Interviewer: What is the target, and where does the binder sit?

Designer: It is the bacterial septation protein SpoVG. An 86-residue helical minibinder lies across its strands and adjoining loops, on a site with aromatic side chains bordered by polar and charged ones.

Interviewer: The target sequence is: MQITDVRIQIIKSPRNKLMAFASLTIDDALVIKDFQIFSATSGCFVGMPSRKMPDGTWRETVFAISTELSEQIKQTILRAYEDEINKPENRPDHNP

The starting binder is: GNEDYEKAEIIIDEILDILKDDSFLTIGLKDIAKENIGNPDALKAFKELVIKARKNKRIFKSIFYSLVLDQESIEDVVKKHMKKLN

A model of the two together, with the target as the first chain:
């Protein structure tokens, strides 16, 4: 099983800890959308795709069973996020 | 007052000890607890929720998403999730 594409959608004016969304393509065959990237004092971290249930609580719709896959997904997304925010058009000192 | 901040600091330290694993979710919940140092009653209720839910990762994730994605207050998130645990 291989992650074959990662796409980052940066939130331009974030109002809370949510900084971006991500999607993954698995084996050039399966797309999983709506991963979240959150900011924290120790760095950024990844939320799994989730939906709000009728009772108002949240439930993950996708999760990795193995620790190894969970870490691979998170590190792949975080690496892509770092690359995306460091592009010249997205850097804080770049003010169009 | 000064006594309220001391109570909040103790409660925050207790929450951080309960959430001591280094998962990314745990880091996010620790930050939220620290951001609420001005509200010791909410922190006390949050600690009680964390204790009750500590073996249920699904509830922890729901708590975090409610706070961040729905931007709910800590008090409302506690009330909603405590009802589900009772």
């Amino acid at each position: 099983m291989q992650i074959t594409d990662v796409r980052i959608q940066i939130i331009k004016s974030p109002r809370n800890k949510l900084m971006a969304f991500a999607s993954l393509t698995i084996d050039d065959a399966l797309v999983i959308k709506d991963f979240q990237i959150f900011s924290a004092t120790s760095g950024c971290f990844v939320g799994m795709p989730s939906r709000k249930m009728p009772d108002g609580t949240w439930r993950e719709t996708v999760f990795a069973i193995s620790t190894e896959l969970s870490e691979q997904i998170k590190q792949t997304i975080l690496r892509a996020y770092e690359d995306e925010i460091n592009k010249p058009e997205n850097r804080p000192d770049h003010n169009p | 007052g000064n006594e309220d901040y001391e109570k909040a600091e103790i409660i925050i330290d207790e929450i951080l000890d309960i959430l001591k694993d280094d998962s990314f979710l745990t880091i996010g919940l620790k930050d939220i607890a620290k951001e609420n140092i001005g509200n010791p009653d909410a922190l006390k209720a949050f600690k009680e929720l964390v204790i009750k839910a500590r073996k249920n990762k699904r509830i922890f994730k729901s708590i975090f998403y409610s706070l961040v994605l729905d931007q709910e207050s800590i008090e409302d998130v506690v009330k909603k999730h405590m009802k589900k645990l009772n």

How do they meet?

Designer: All structures and outcomes here are computed predictions, and real binding may differ. On binder helix 4, F64, Y65, V68 and L69 gather around target F38, while S62, Y65, L69 and D70 touch target W58. From helix 2, F24 rests on target F45, and D31 and E35 reach target T41 and K17. Each candidate is compared with the parent sequence, the best design so far.

Interviewer: What do the binder mutations F24V and D70V do?

Designer: They are predicted to impair binding, and the parent stays. Valine lacks the ring that meets target F45, and cannot make D70's salt bridge to target K52 or hydrogen bond to W58. Either loss could matter, but the model cannot place this candidate reliably.

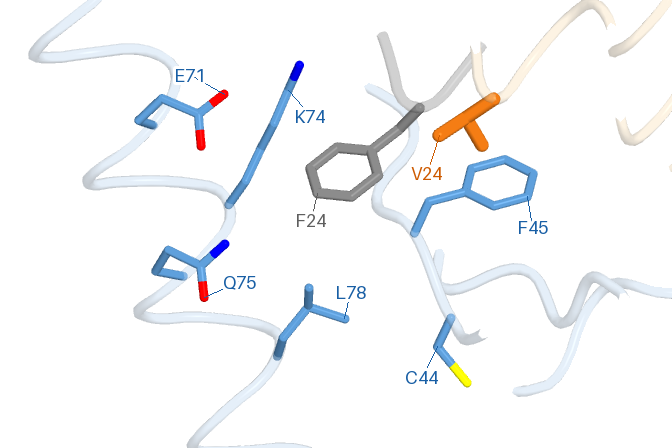
Binder F24V near target C44 and F45, with the old side chain gray, the new one orange and target residues blue. Dashes in these pictures mark polar contacts in a single prediction; the text follows the consensus of the predictions, so the two can differ.

Interviewer: And K47L with S66Q?

Designer: The pair is predicted to be harmless but no advance, so it is not kept. Binder position 47, in helix 3, has no lasting target contact either way. Q66 hydrogen-bonds to the backbone of target G56, which serine only grazes, but binder K80 loses its own bond there, perhaps an even trade.

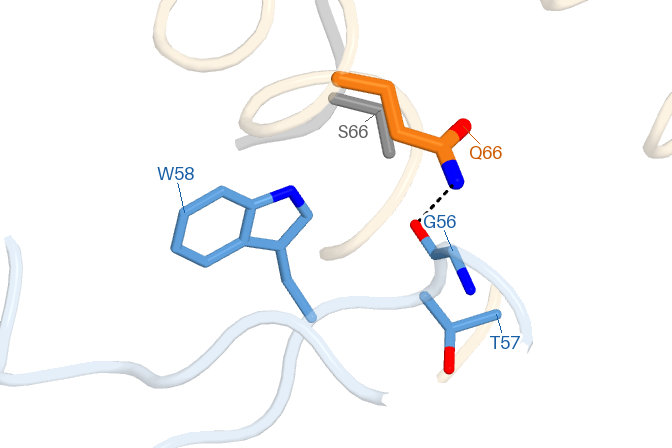
Binder S66Q with target G56, T57 and W58.

Interviewer: What about I27L and D31H, in helix 2?

Designer: That candidate is less likely to bind, by the model, and is dropped. In the parent, I27 brushes target A40 and S42, while D31 hydrogen-bonds to target T41, including its backbone. Bulkier histidine may disrupt those bonds, though the new arrangement is uncertain and leucine could contribute.

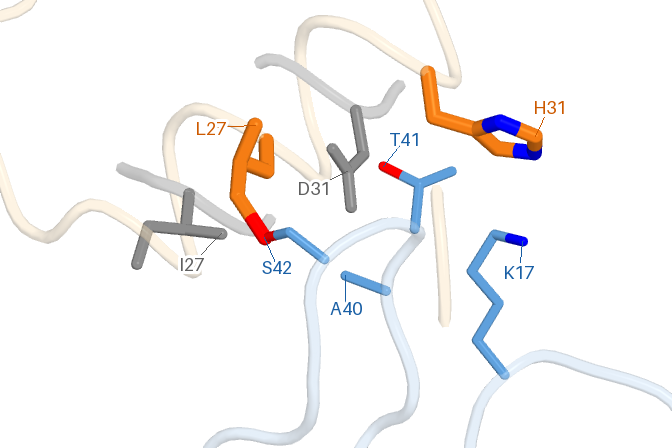
Binder D31H and I27L with target K17, A40, T41 and S42.

Interviewer: How does Q71E fare?

Designer: It comes out level in the prediction, leaving the parent unchanged. This binder loop residue goes from resting against target N16 to hydrogen-bonding with it and forming a salt bridge with target R15. Such bonds compete with water, which may limit their value.

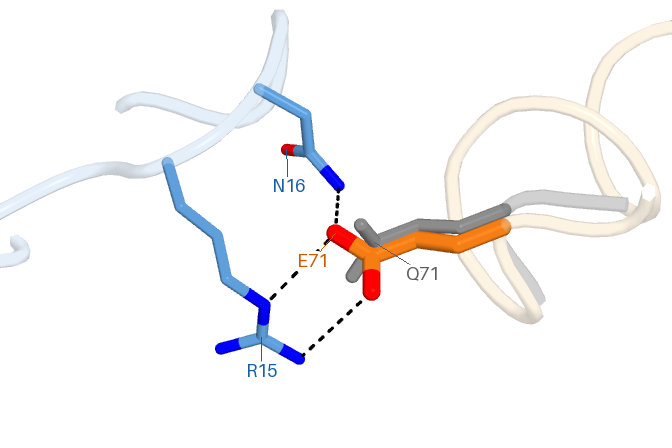
Binder Q71E with target R15 and N16.

Interviewer: And I27W with K80Y?

Designer: Predicted binding hardly changes, and neither is retained. Binder W27 settles against target S42. In helix 5, however, Y80 only skims target D55, whereas lysine touches target G56 and T57. A gain and a loss may cancel.

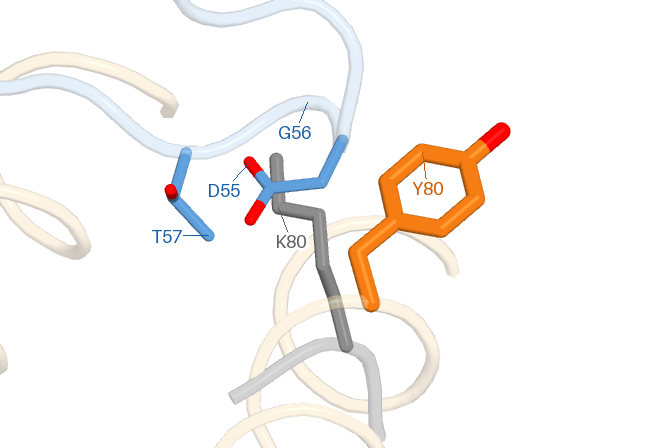
Binder K80Y with target D55, G56 and T57.

Interviewer: What happens with D70N and Q71R?

Designer: They come out behind in the prediction and are discarded. Asparagine removes the charge that pairs with target K52, and arginine puts a positive charge by target N16, between R15 and K17. Both plausibly suit these basic surroundings poorly, but there is no dependable structure to confirm it.

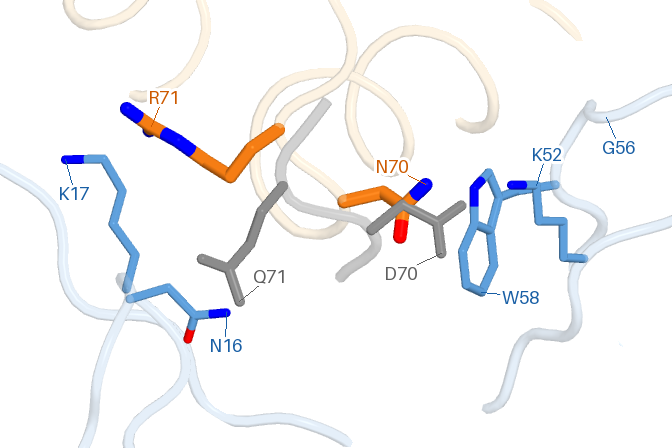
Binder D70N and Q71R with target N16, K17, K52 and W58.

Interviewer: Suppose Q71E comes with L29F?

Designer: Together they are predicted to improve binding, and this becomes the parent sequence. Binder E71 hydrogen-bonds to target N16, while position 29 makes no stable target contact before or after. Since Q71E alone is neutral, F29 seems to matter, perhaps by adjusting how helix 2 sits. Binder I27 now reaches target F45, and Y65 hydrogen-bonds to target Q36.

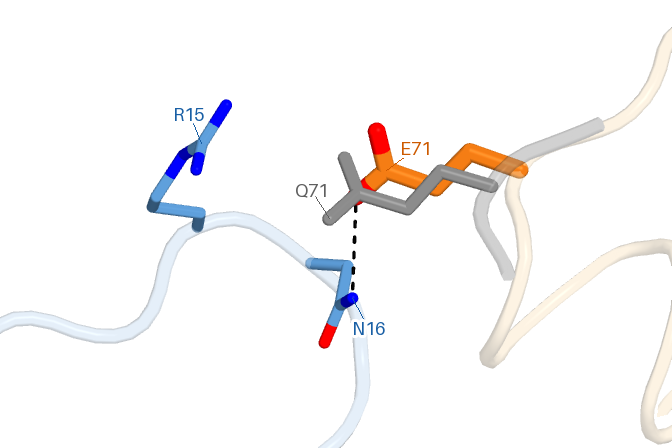
Binder Q71E beside target R15 and N16.

Interviewer: What about I27K and L69M?

Designer: This candidate is more likely to bind, by the model, so both carry forward. Binder K27 still lies against target F45, as lysine's long hydrocarbon stem allows. Flexible M69 keeps leucine's contacts with target L18 and W58 but gives up F38. The contacts do not explain the gain.

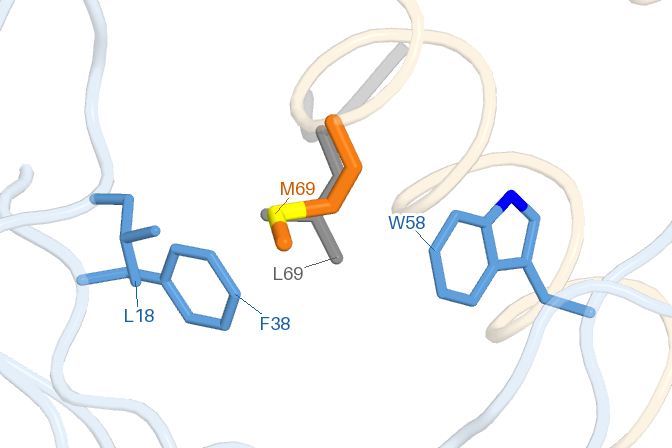
Binder L69M with target L18, F38 and W58.

Interviewer: And S62Y with S66I, in helix 4?

Designer: They are predicted to be very harmful and are rejected. Binder S62 sits against target W58 and hydrogen-bonds to its backbone, with S66 close by. Two bulky replacements may crowd that strand, although the model finds no convincing placement and neither can be blamed alone.

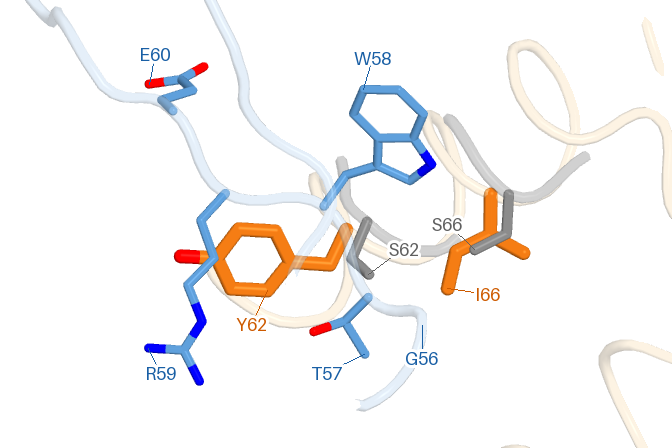
Binder S62Y and S66I with target G56 through E60.

Interviewer: How do K27R and I32V do?

Designer: They fall behind in the prediction, so the parent stands. Arginine preserves the contact with target F45, but the shorter V32 loses isoleucine's contact with target K17. That is a plausible cost, though arginine's effect is not separated from it.

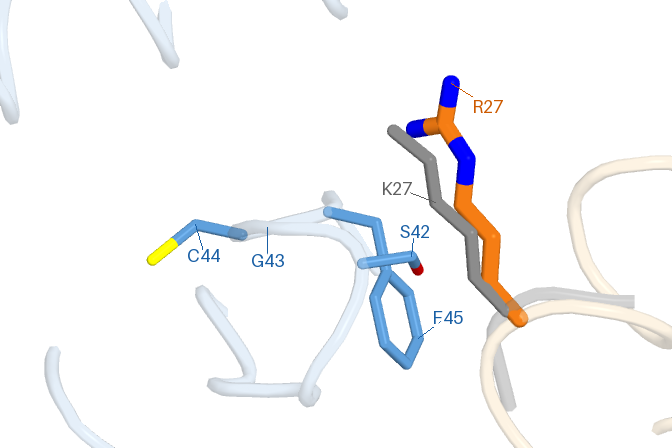
Binder K27R with target S42 through F45.

Interviewer: What of K61L and M69V?

Designer: The model expects them to impair binding, and neither stays. Binder L61 still touches target E60 but cannot form lysine's salt bridge. V69 keeps target W58 and exchanges L18 for F38. The lost charge pair, the shorter reach or valine's poorer fit in a helix could be responsible.

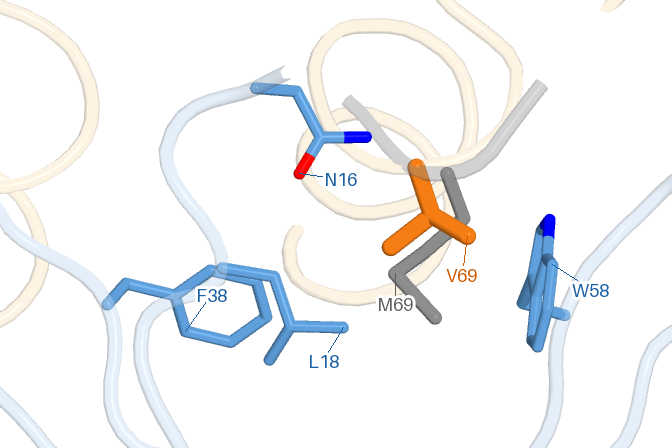
Binder M69V with target L18, F38 and W58.

Interviewer: And S66D alone?

Designer: It is predicted to be harmful and is left out. Aspartate gains a hydrogen bond to target W58, yet binder D70 stops packing against that residue, K61 loses its packing with target E60, and K80 its bond to target G56. A negative charge one turn from binder D70 may unsettle its neighbours.

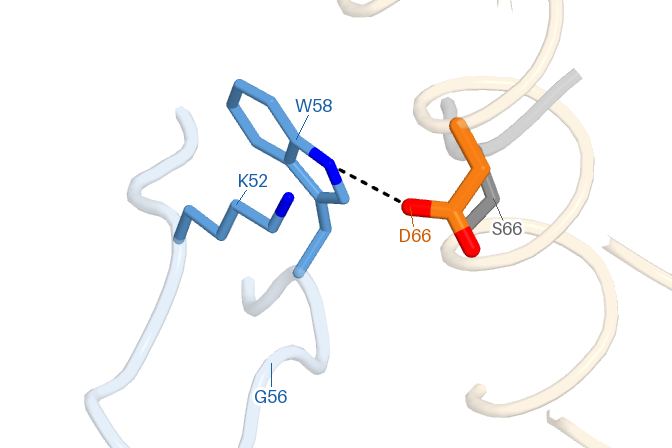
Binder S66D with target K52, G56 and W58.

Interviewer: What do F24M and R58E do?

Designer: They leave the binder about as likely to bind, by the model, and are not adopted. Binder M24 keeps target F45 and trades V46 for G43, suggesting that a long hydrophobic chain can stand in for the ring. Binder E58 removes a repulsion with target R59 but scarcely reaches it, forming no salt bridge.

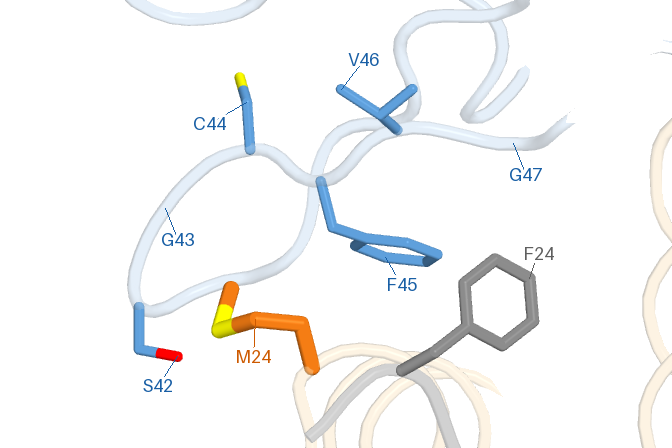
Binder F24M with target G43, F45 and V46.

Interviewer: And S66Q on its own?

Designer: It comes out ahead in the prediction and joins the parent sequence. Glutamine lightly touches target T57 as well as G56 and W58, while some contacts elsewhere disappear, so the structure offers no clear reason. It may support the helix better than serine or aspartate. Its earlier neutral showing involves K47L and a different parent, so context seems to matter.

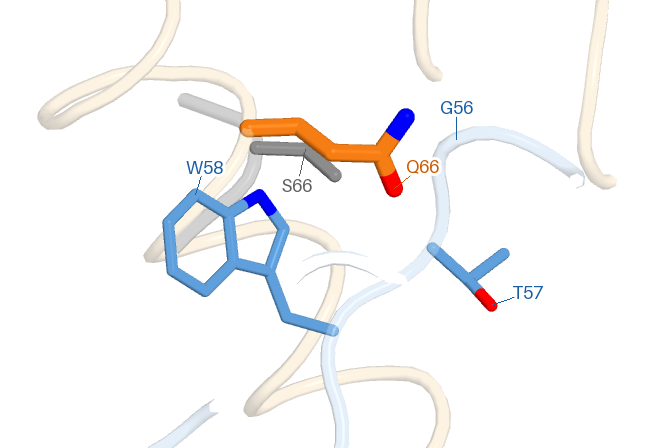
Binder S66Q beside target G56, T57 and W58.

Interviewer: What about M69I with D70R?

Designer: That candidate is far less likely to bind, by the model, and is set aside. Arginine turns the partner of target K52 into a like charge, and branched isoleucine may fit target L18 and W58 less well than methionine. The new contacts are uncertain. Every candidate replacing binder D70 falls behind, though always alongside another mutation.

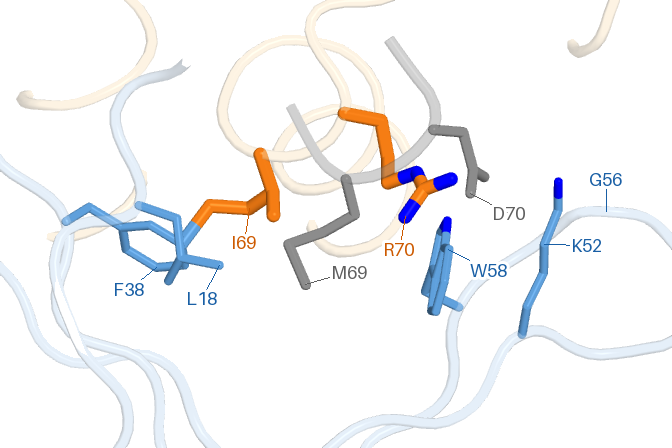
Binder M69I and D70R with target L18, F38, K52 and W58.

Interviewer: How does V68I fare?

Designer: It is predicted to be harmless, without benefit, so valine stays. Both residues lie against target K17 and F38 and hydrogen-bond to target N16 through the binder's backbone. The extra carbon apparently fits but adds little.

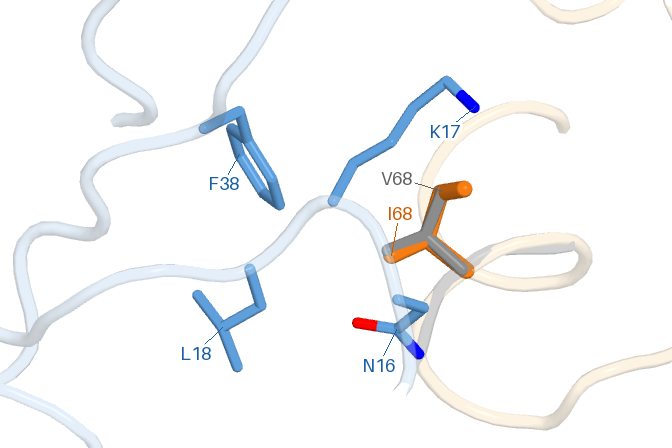
Binder V68I with target N16, K17 and F38.

Interviewer: And F24V with K27M?

Designer: They come out far behind in the prediction and are dropped. Binder F24 touches target F38, F45 and V46 in this parent, whereas valine holds no lasting contact. M27 spreads over target A40, S42, G43 and F45 without rescuing the pair. Both candidates containing V24 lose ground, suggesting that valine is too short here.

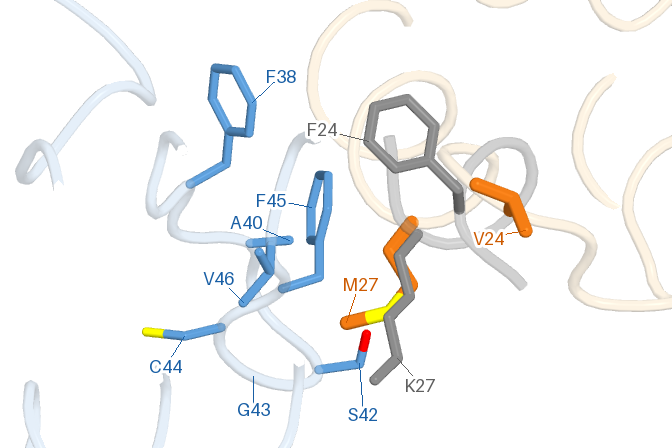
Binder K27M and F24V with target F38, A40, S42, F45 and V46.

Interviewer: What do S23E and V78T do?

Designer: They are predicted to be helpful, and both are kept. Binder position 78, in helix 5, has no regular target contact either way. Position 23 goes from none to placing a negative charge near the target's E71, normally unfavorable. The contacts leave this gain unexplained.

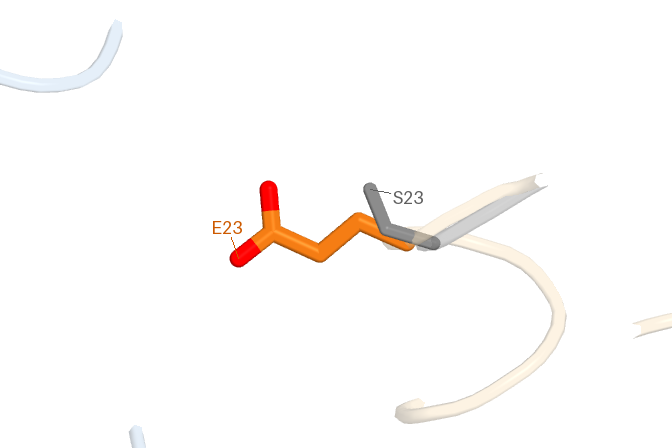
Binder S23E, with no target residue close enough to draw.

Interviewer: Which design is best overall?

Designer: That last candidate, which is far more likely to bind than the start, by the model, and has a confidently predicted interface. It carries S23E, I27K, L29F, S66Q, L69M, Q71E and V78T.

Its sequence is: GNEDYEKAEIIIDEILDILKDDEFLTKGFKDIAKENIGNPDALKAFKELVIKARKNKRIFKSIFYQLVMDEESIEDVTKKHMKKLN

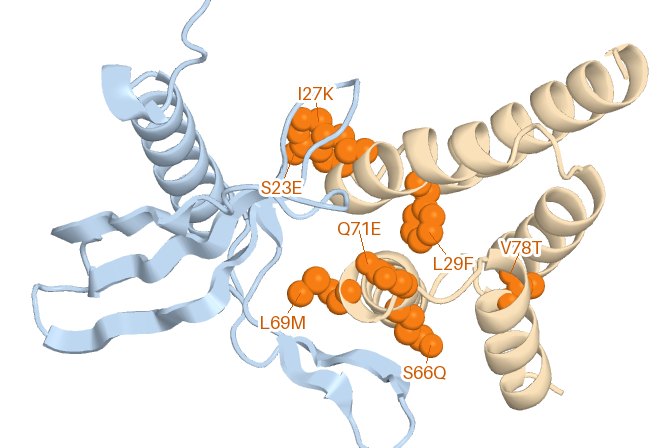
The whole final complex, with the target pale blue, the binder pale orange and side chains that differ from the start as orange spheres.

Interviewer: So what does this target want from a binder?

Designer: The predictions favor hydrophobic cover for target F38, F45 and W58. On the binder, that means a large nonpolar residue at 24, aromatics at 64 and 65, valine or isoleucine at 68, and side chains with reach, such as K27 and M69. Binder Y65 also hydrogen-bonds to target Q36 and the backbone of M48.

Around that core, they favor matched charges: binder D70 with target K52, K61 with target E60, E35 with target K17, and K84 with target D55. Small hydrogen-bonding residues suit binder positions 31 and 62, and neutral glutamine suits 66.

They argue against aspartate at binder position 66 and, on the evidence of paired mutations, against valine at 24, bulk at 62 and 66 together, and removing or reversing the charge at 70. An added contact alone does not ensure better predicted binding, especially when it displaces existing ones.